The target is the bacterial ribonuclease VapC.

Target sequence: MGRPVMKPGYLLDSVILIDHLRGVGPASEWLDKLKEGEAVISVITRAEVLSGGTADEALHARRLCDKFECLPLTGEDATVAAEMRRERHGKLPDALQAAAAKRRGLKLVTRDARGFDEKKEPFVVVPYRLA

Starting antibody Fv, with each chain numbered sequentially: VH: DVQLQESGPSLVKPSQTLSLTCSVTGDSIKKRHWSWIRKFPGNRLEYMGYVDKDGGSLYNPSLKSRISITRDTSKNQYYLDLNSVTTEDTATYYCANGGLEYWGQGTLVTVSA VL: DIVLTQSPATLSVTPGNSVSLSCRASQSIEELLHWYQQKSHESPRLLIKAASTLESGIPSRFSGSGSGTDFTLSINSVETEDFGMYFCQQFKSIIRTFGGGTKLEIK

In silico complex, binder last:
């Protein structure tokens, strides 16, 4: 069994972790189904999840983020993100997340798939709704 | 199908610790967040905090040095401890799930000398 | 803290008429707001999830709308069982806050 077998399948958008921290049951249930190493986050997710609240909230959020490998973003990610953004006029962080997932063969997991084209970006997955 | 029930004293003296238990039936507490909320006289609601599915806790800053929320997964119970109470802590205390979709019946706790 | 301001504080209505209750947030909370009903001596009952989604088992005369900072709970053709307190609650922040409530009473 070689090292490629440890490849994760999911890149988590920040909203999944934030919903979990908010106590949104479906987010927590979906995360509970993950095997160790099956999901990663990017620096975008980490920054967004850690950026709010009190010191206690930030500590709590950090413990959650530390459960996941945190991928760096590269110039190649930025190039792909720029192309995606020109085509869809989306927000830069969303484009960076999508680019990072696409380039690594990962599925981008988010609750808010607005601004993504399901036919061109079948790697975007929405595992639950708020309601 | 999921039921939450608060239990504990109805009267606590100032400076003591208020300790409540929430018993959960119909669901396992080890996989979910669980919350405490209180309602003061005058109909003001305050979110107190939660214990998460991993046993970690997060508290309202207004209560920060006085509050502890813990759980015992073998009993399917979680707990509220509020230290150094005053008459301002008189309220109806509710347990609820993390999303505040299901609430217990509530228990009135009066803090009085 | 995110402050939720509910108005009016009290709303008197004759059964059969329709009403709207307001909740205003001190900053944008997107659609991350719940509405609750609480009758005397009962625990809060979830009515509307995420600003506009009707909770299962809640009568269709209840509806919610709004996003950002301004939210409305509407009750079409108020019934006598609808009288009581109504609270909004934001979950944009992990530490939730509640509005001060609107008392719906018979005119």
């Amino acid at each position: 069994m070689g090292r490629p077998v440890m490849k994760p399948g999911y890149l988590l958008d920040s909203v999944i972790l934030i919903d979990h921290l908010r106590g949104v049951g479906p987010a927590s249930e979906w995360l509970d189904k993950l095997k160790e190493g099956e999901a990663v986050i990017s620096v975008i997710t980490r920054a967004e999840v850690l950026s709010g609240g009190t010191a206690d909230e930030a500590l709590h959020a950090r413990r959650l983020c530390d459960k996941f490998e945190c991928l760096p973003l590269t110039g190649e990610d930025a190039t792909v993100a720029a192309e995606m953004r020109r085509e869809r006029h989306g927000k830069l962080p969303d484009a960076l997340q999508a680019a990072a997932a696409k380039r690594r063969g990962l599925k981008l997991v988010t609750r808010d798939a607005r601004g993504f084209d399901e036919k061109k970006e079948p790697f975007v997955v929405v595992p639950y709704r708020l309601a | 199908d999921v039921q939450l029930q608060e239990s504990g004293p109805s009267l606590v003296k100032p400076s003591q610790t208020l300790s409540l238990t929430c018993s959960v039936t119909g669901d396992s507490i080890k996989k979910r967040h669980w919350s405490w909320i209180r309602k003061f006289p005058g109909n003001r609601l305050e979110y107190m905090g939660y214990v998460d599915k991993d046993g970690g806790s997060l508290y309202n800053p207004s209560l920060k040095s006085r509050i502890s929320i813990t759980r015992d997964t073998s009993k399917n119970q979680y707990y509220l401890d509020l230290n150094s109470v005053t008459t301002e802590d008189t309220a109806t205390y509710y347990c609820a799930n993390g999303g505040l979709e299901y609430w217990g019946q509530g228990t009135l706790v009066t803090v009085s000398a | 803290d995110i402050v939720l301001t509910q108005s009016p504080a009290t709303l008197s209505v004759t059964p059969g008429n329709s009403v709207s209750l307001s909740c205003r947030a001190s900053q944008s909370i997107e659609e991350l707001l719940h509405w609750y009903q609480q009758k005397s001596h009962e625990s809060p009952r979830l009515l509307i999830k995420a600003a506009s989604t009707l909770e299962s088992g809640i009568p269709s005369r209840f509806s919610g709308s709004g996003s950002g900072t301004d939210f409305t709970l509407s009750i079409n053709s108020v019934e006598t069982e609808d009288f009581g307190m109504y609270f909004c609650q934001q979950f944009k922040s992990i530490i939730r806050t509640f509005g001060g409530g609107t008392k719906l009473e018979i005119k």

All structures and binding effects described here are computational predictions, not experimental measurements.

The first mutant combines heavy-chain R32M and D52T, and is predicted to be a much weaker binder than its parent, the starting design. In the parent, R32 forms a salt bridge with target E29, and D52 hydrogen-bonds to target H60. The mutant cannot be placed reliably on the target. Both swaps remove a charged side chain from a polar contact, so either could be responsible.

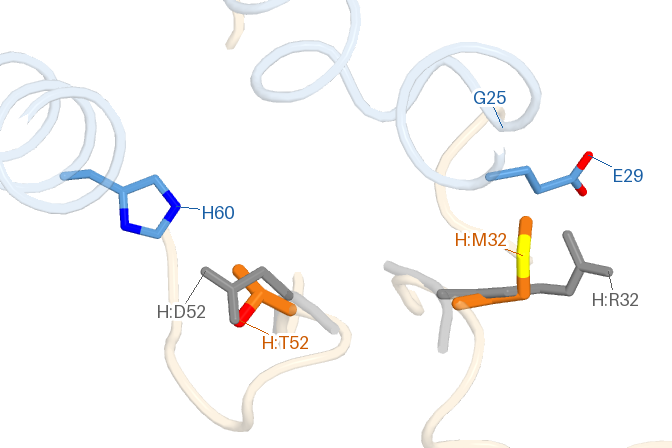
Heavy-chain R32M and D52T near target E29 and H60, laid onto the parent's pose, with old side chains gray, new ones orange and target residues blue. The close-ups each come from a single predicted structure, whose polar contacts are dashed; only those that persist from model to model count as bonds in the text.

With heavy-chain Y50N and L58P, binding is expected to fall sharply. Y50 lies against target H60 and hydrogen-bonds to it and to the backbone of target L21, while L58 rests on target D56, E57 and H60. No dependable bound structure emerges for the mutant. Asparagine has a shorter reach than tyrosine, and proline may distort the backbone, but their effects cannot be separated.

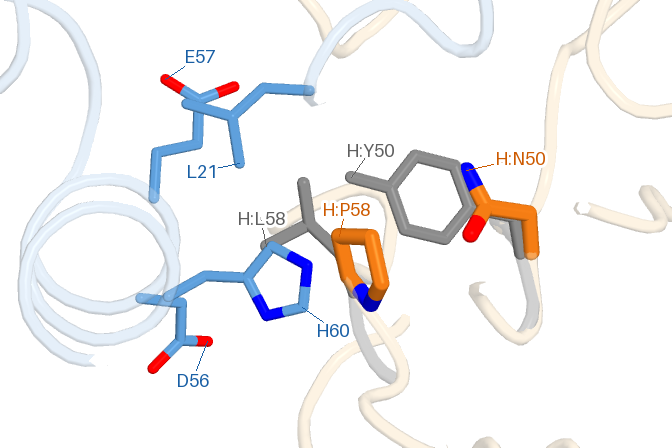
Heavy-chain Y50N and L58P, superimposed on the parent's pose beside target L21, D56, E57 and H60.

Heavy-chain G98I with light-chain R96D is a large predicted regression. In the parent, G98 only grazes target R22 and G23, and light-chain R96 hydrogen-bonds to the backbone of R22. The mutant's placement is uncertain. Isoleucine may crowd the loop, and aspartate cannot donate a hydrogen bond as arginine does.

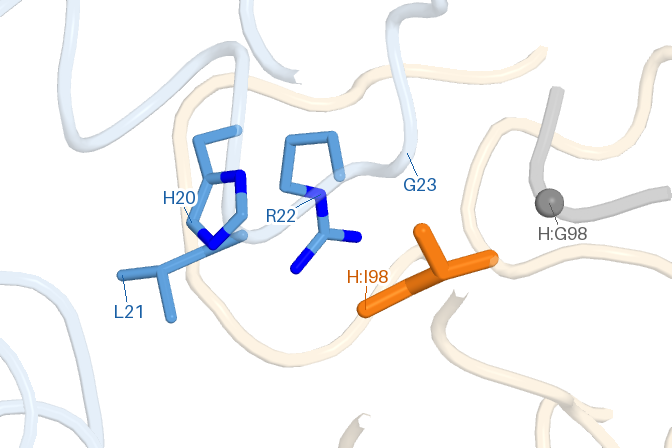
Heavy-chain G98I beside target H20, L21, R22 and G23.

Light-chain R96W alone gives what is modelled as a far weaker binder, again without a trustworthy pose. This isolates the CDR-L3 position that bonds to the backbone of target R22. A rigid, uncharged indole is probably a poor substitute for a flexible chain with a positive tip.

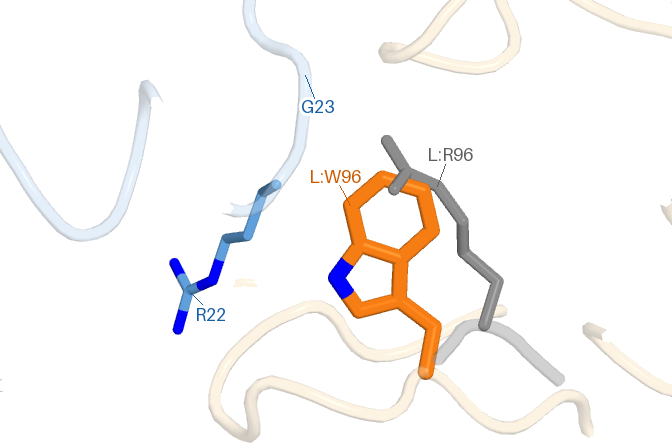
Light-chain R96W next to target R22 and G23.

After heavy-chain D54S, predicted binding drops steeply. In the parent, this CDR-H2 aspartate forms a salt bridge with target K67, whereas the mutant finds no convincing fit. Serine is polar but neutral, which suggests that the negative charge is what counts here.

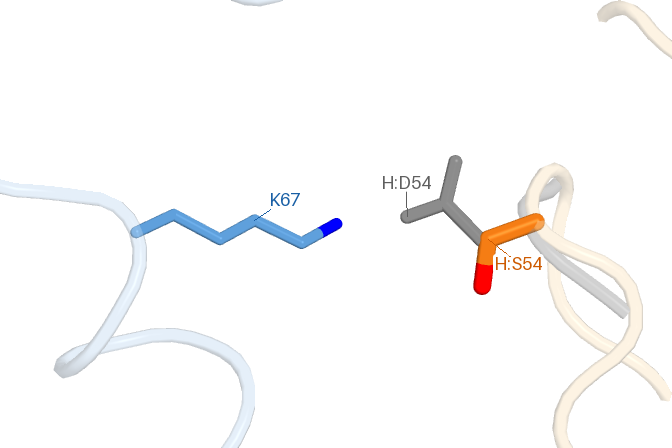
Heavy-chain D54S and target K67, with the mutant laid onto the parent's pose.

Pairing heavy-chain Y50M with D52Q is a major computed setback. Both original side chains hydrogen-bond to target H60, and Y50 also reaches the backbone of target L21. Methionine lacks the hydroxyl, and glutamine is longer than aspartate and uncharged. With the complex poorly defined, neither swap can be singled out.

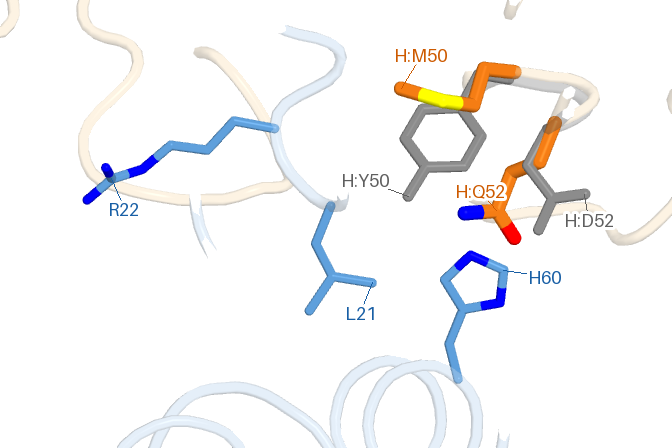
Heavy-chain Y50M and D52Q, overlaid on the parent's pose near target L21, R22 and H60.

Heavy-chain G98W and light-chain I94L together leave the antibody a much weaker binder in the prediction. The parent's G98 sits at the edge of target R22 and G23, and its I94 leans on target L21. The mutant has no reliable bound arrangement. Putting tryptophan in place of glycine is much the more drastic swap, making crowding in CDR-H3 a plausible but unproven cause.

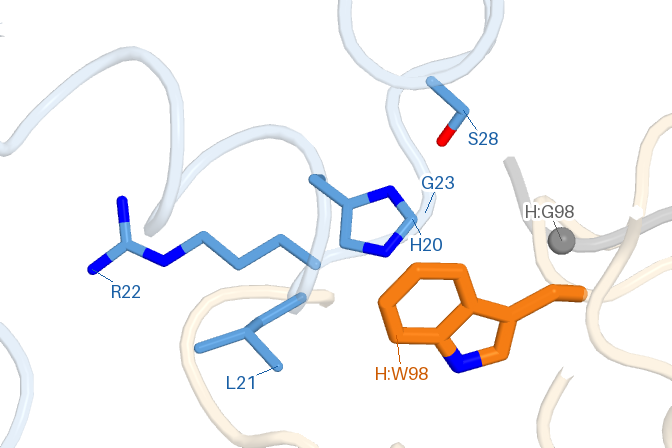
Heavy-chain G98W beside target H20 to G23 and S28.

When heavy-chain Y50V accompanies light-chain I94L, binding is expected to increase. V50 makes no lasting contact with the target, giving up the tyrosine's hydrogen bonds, but L94 now touches target R22 and E57 as well as L21. Light-chain E31 and L32 gain contact with target L130, and light-chain F91 with target V24. Meanwhile, heavy-chain H33 and G99 lose their contacts with target G23, and heavy-chain D52 loses its hydrogen bond to target H60.

The interface seems to shift toward the light chain, perhaps because the smaller valine makes room, although neither swap is tested alone. Y50 is evidently dispensable in this setting, and the tolerance of L94 casts more suspicion on G98W in the previous mutant. This design becomes the parent.

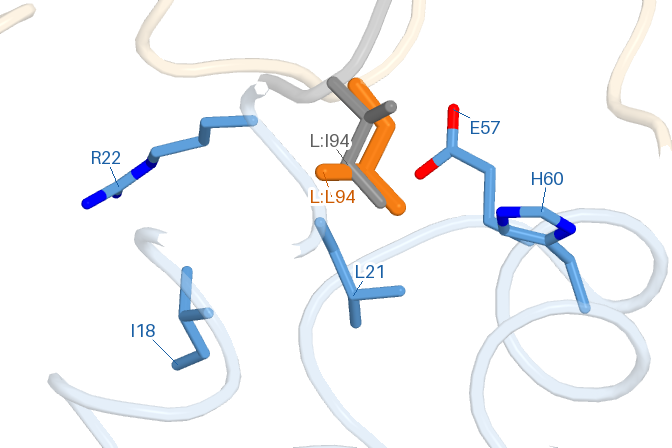
Light-chain I94L among target I18, L21, R22, E57 and H60.

Heavy-chain G56E with light-chain F91L is a large predicted step back from the new parent. G56 only skims target H60 and R63, whereas E56 forms a salt bridge with R63. L91 keeps the backbone hydrogen bond to target R22 but lies against that residue instead of V24. Light-chain L32 also meets R22, and light-chain I95 gains a backbone hydrogen bond to target E57. However, light-chain E31, L32 and A50 all lose contact with target L130. The new contacts may be insufficient to pay for that lost packing.

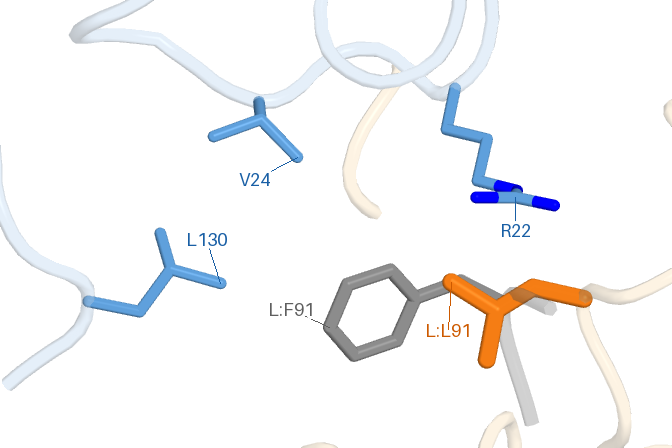
Light-chain F91L with target R22, V24 and L130.

Light-chain R96K makes the antibody a stronger predicted binder. Lysine keeps arginine's hydrogen bond to the backbone of target R22, so the contacts do not explain the gain. Taken with the aspartate and tryptophan mutants, the result suggests that this site suits a flexible, positive donor, with the slimmer one perhaps fitting better. K96 joins the parent.

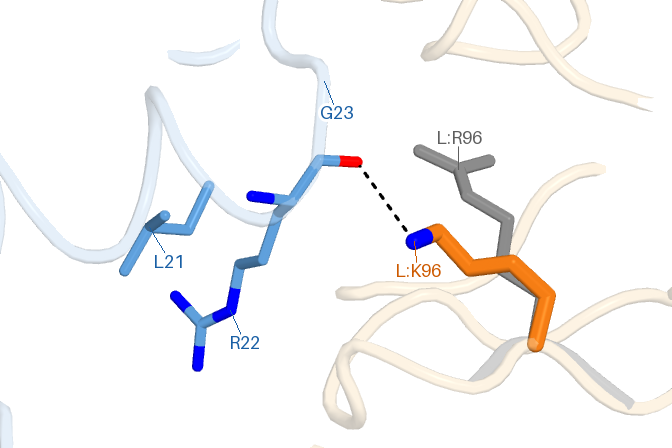
Light-chain R96K beside target L21, R22 and G23.

With light-chain T53K and I95V, binding is expected to stay about level. Position 53 touches target A131 as either threonine or lysine, and position 95 only brushes target E57 either way. Light-chain L32 and F91 lose contact with target L130, and light-chain K49 with A131, at no evident net cost. Losing some packing here is thus not always damaging. Neither swap is kept.

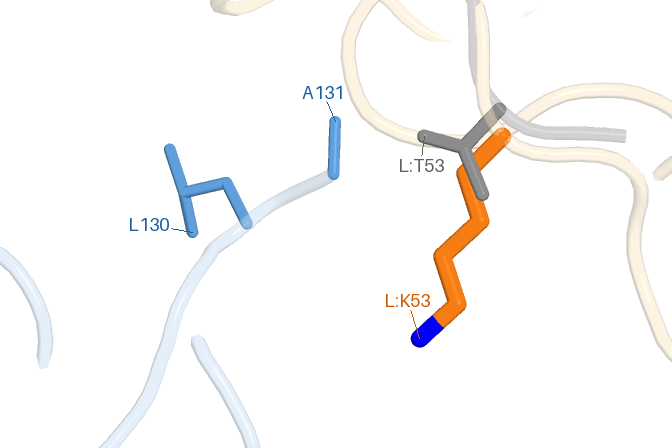
Light-chain T53K near target L130 and A131.

Heavy-chain G56Q plus L58R is a severe regression in the model. The parent's G56 lies just within reach of target H60 and R63, and its L58 sits against target E57 and H60. Although arginine might seem a good partner for E57, the mutant does not settle into a credible complex. Added bulk at either position could be the reason.

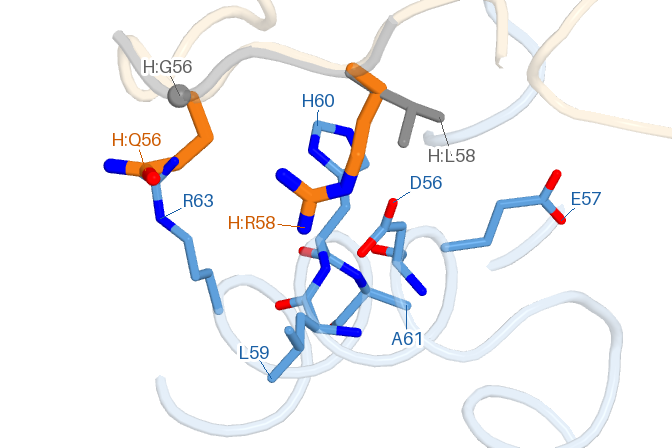
Heavy-chain G56Q and L58R, laid onto the parent's pose near target D56, E57, H60 and R63.

Heavy-chain L58I yields a weaker binder by prediction. Isoleucine retains the contact with target H60 but loses the one with E57. Because the two side chains are isomers, shape is the likely explanation: leucine branches farther from the backbone and seems better able to span this part of the target helix.

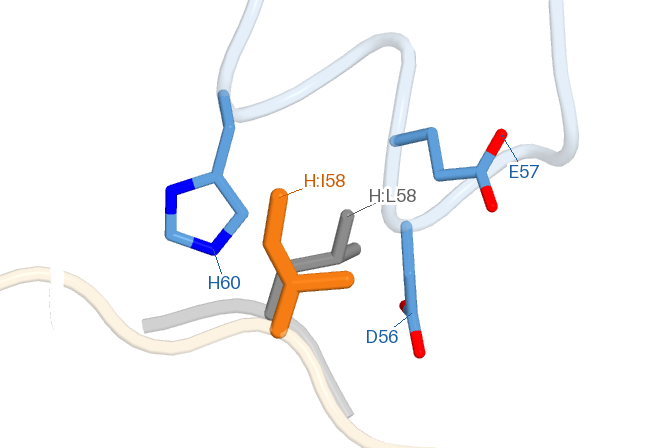
Heavy-chain L58I against target D56, E57 and H60.

With heavy-chain D52T on its own, computed binding decreases greatly and the pose becomes uncertain. In this parent, D52 rests against target H60 without the original hydrogen bond, so loss of that bond cannot be the explanation. The small carboxylate may suit the basic surroundings or help shape CDR-H2. Either idea fits the earlier paired mutants with threonine or glutamine here.

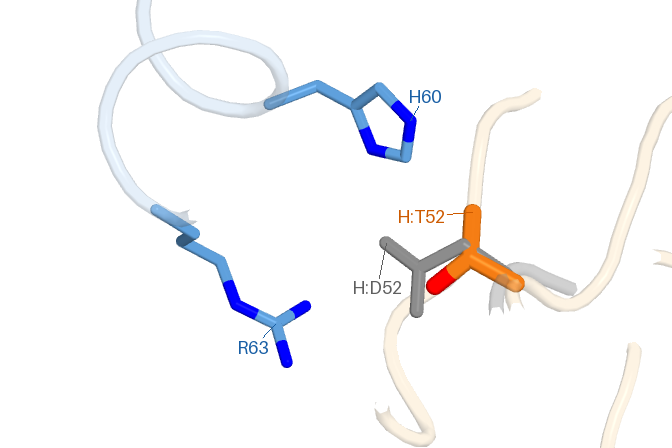
Heavy-chain D52T near target H60 and R63, superimposed on the parent's pose.

Heavy-chain H33Q with K53S is a predicted improvement on the parent. Q33 preserves the histidine's contact with target H20 and the hydrogen bond to its backbone. K53 touches target H20 and forms a salt bridge with target D32, while S53 merely grazes target K67. Around them, heavy-chain K31 gains contact with D32, heavy-chain D52 hydrogen-bonds to H20, and heavy-chain D54 trades its salt bridge with K67 for one with target R63. Removing a lysine from this basic neighborhood may allow a better arrangement, but the credit belongs to the pair. Both swaps are kept.

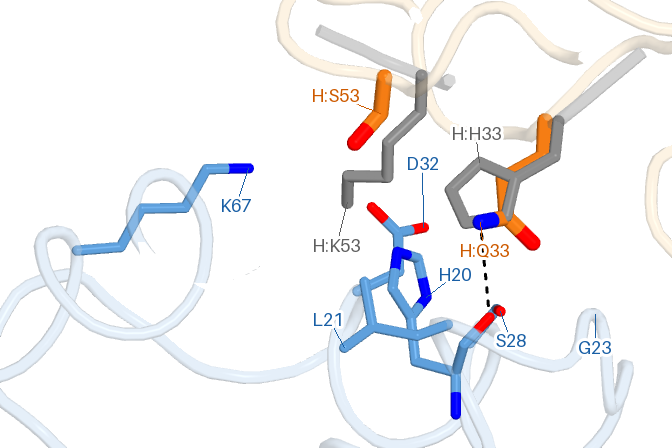
Heavy-chain H33Q and K53S with target H20, L21, G23, S28, D32 and K67.

This mutant is the best design overall, carrying heavy-chain H33Q, Y50V and K53S and light-chain I94L and R96K. Its interface is modelled with confidence, and it is predicted to bind far better than the starting design.

Its sequence is: VH: DVQLQESGPSLVKPSQTLSLTCSVTGDSIKKRQWSWIRKFPGNRLEYMGVVDSDGGSLYNPSLKSRISITRDTSKNQYYLDLNSVTTEDTATYYCANGGLEYWGQGTLVTVSA VL: DIVLTQSPATLSVTPGNSVSLSCRASQSIEELLHWYQQKSHESPRLLIKAASTLESGIPSRFSGSGSGTDFTLSINSVETEDFGMYFCQQFKSLIKTFGGGTKLEIK

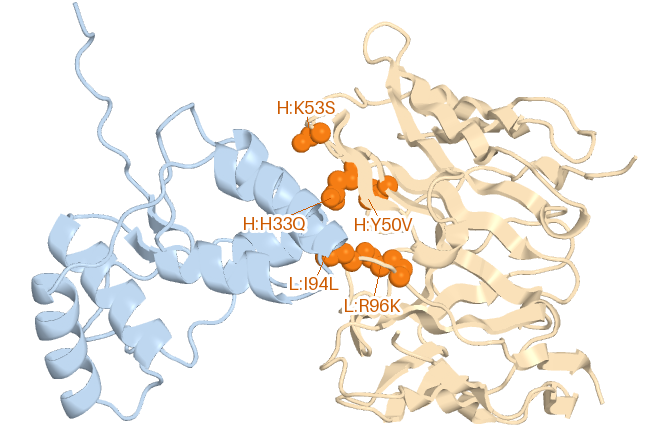
The whole final complex, with the target pale blue, the binder pale orange and side chains that differ from the start as orange spheres.

The predictions favor a binder that hydrogen-bonds to the target backbone from H20 to G23, here through heavy-chain Q33 and G99 and light-chain K92 and K96. At light-chain 96, lysine is preferred to arginine. Nonpolar side chains surround these bonds: light-chain L94 on target L21, R22 and E57, light-chain F91 and L32 around target V24 and L130, and heavy-chain L58 along target D56, E57 and H60. The target's charges are met by heavy-chain K31 and R32 at D32 and by heavy-chain D54 at R63, with heavy-chain D52 beside target H20 and H60.

The clearest things to avoid are tryptophan at light-chain 96, isoleucine at heavy-chain 58, and neutral replacements for the aspartates at heavy-chain 52 and 54. Enlarging the glycines at heavy-chain 56 and 98 also looks unfavorable, though that evidence comes only from paired swaps.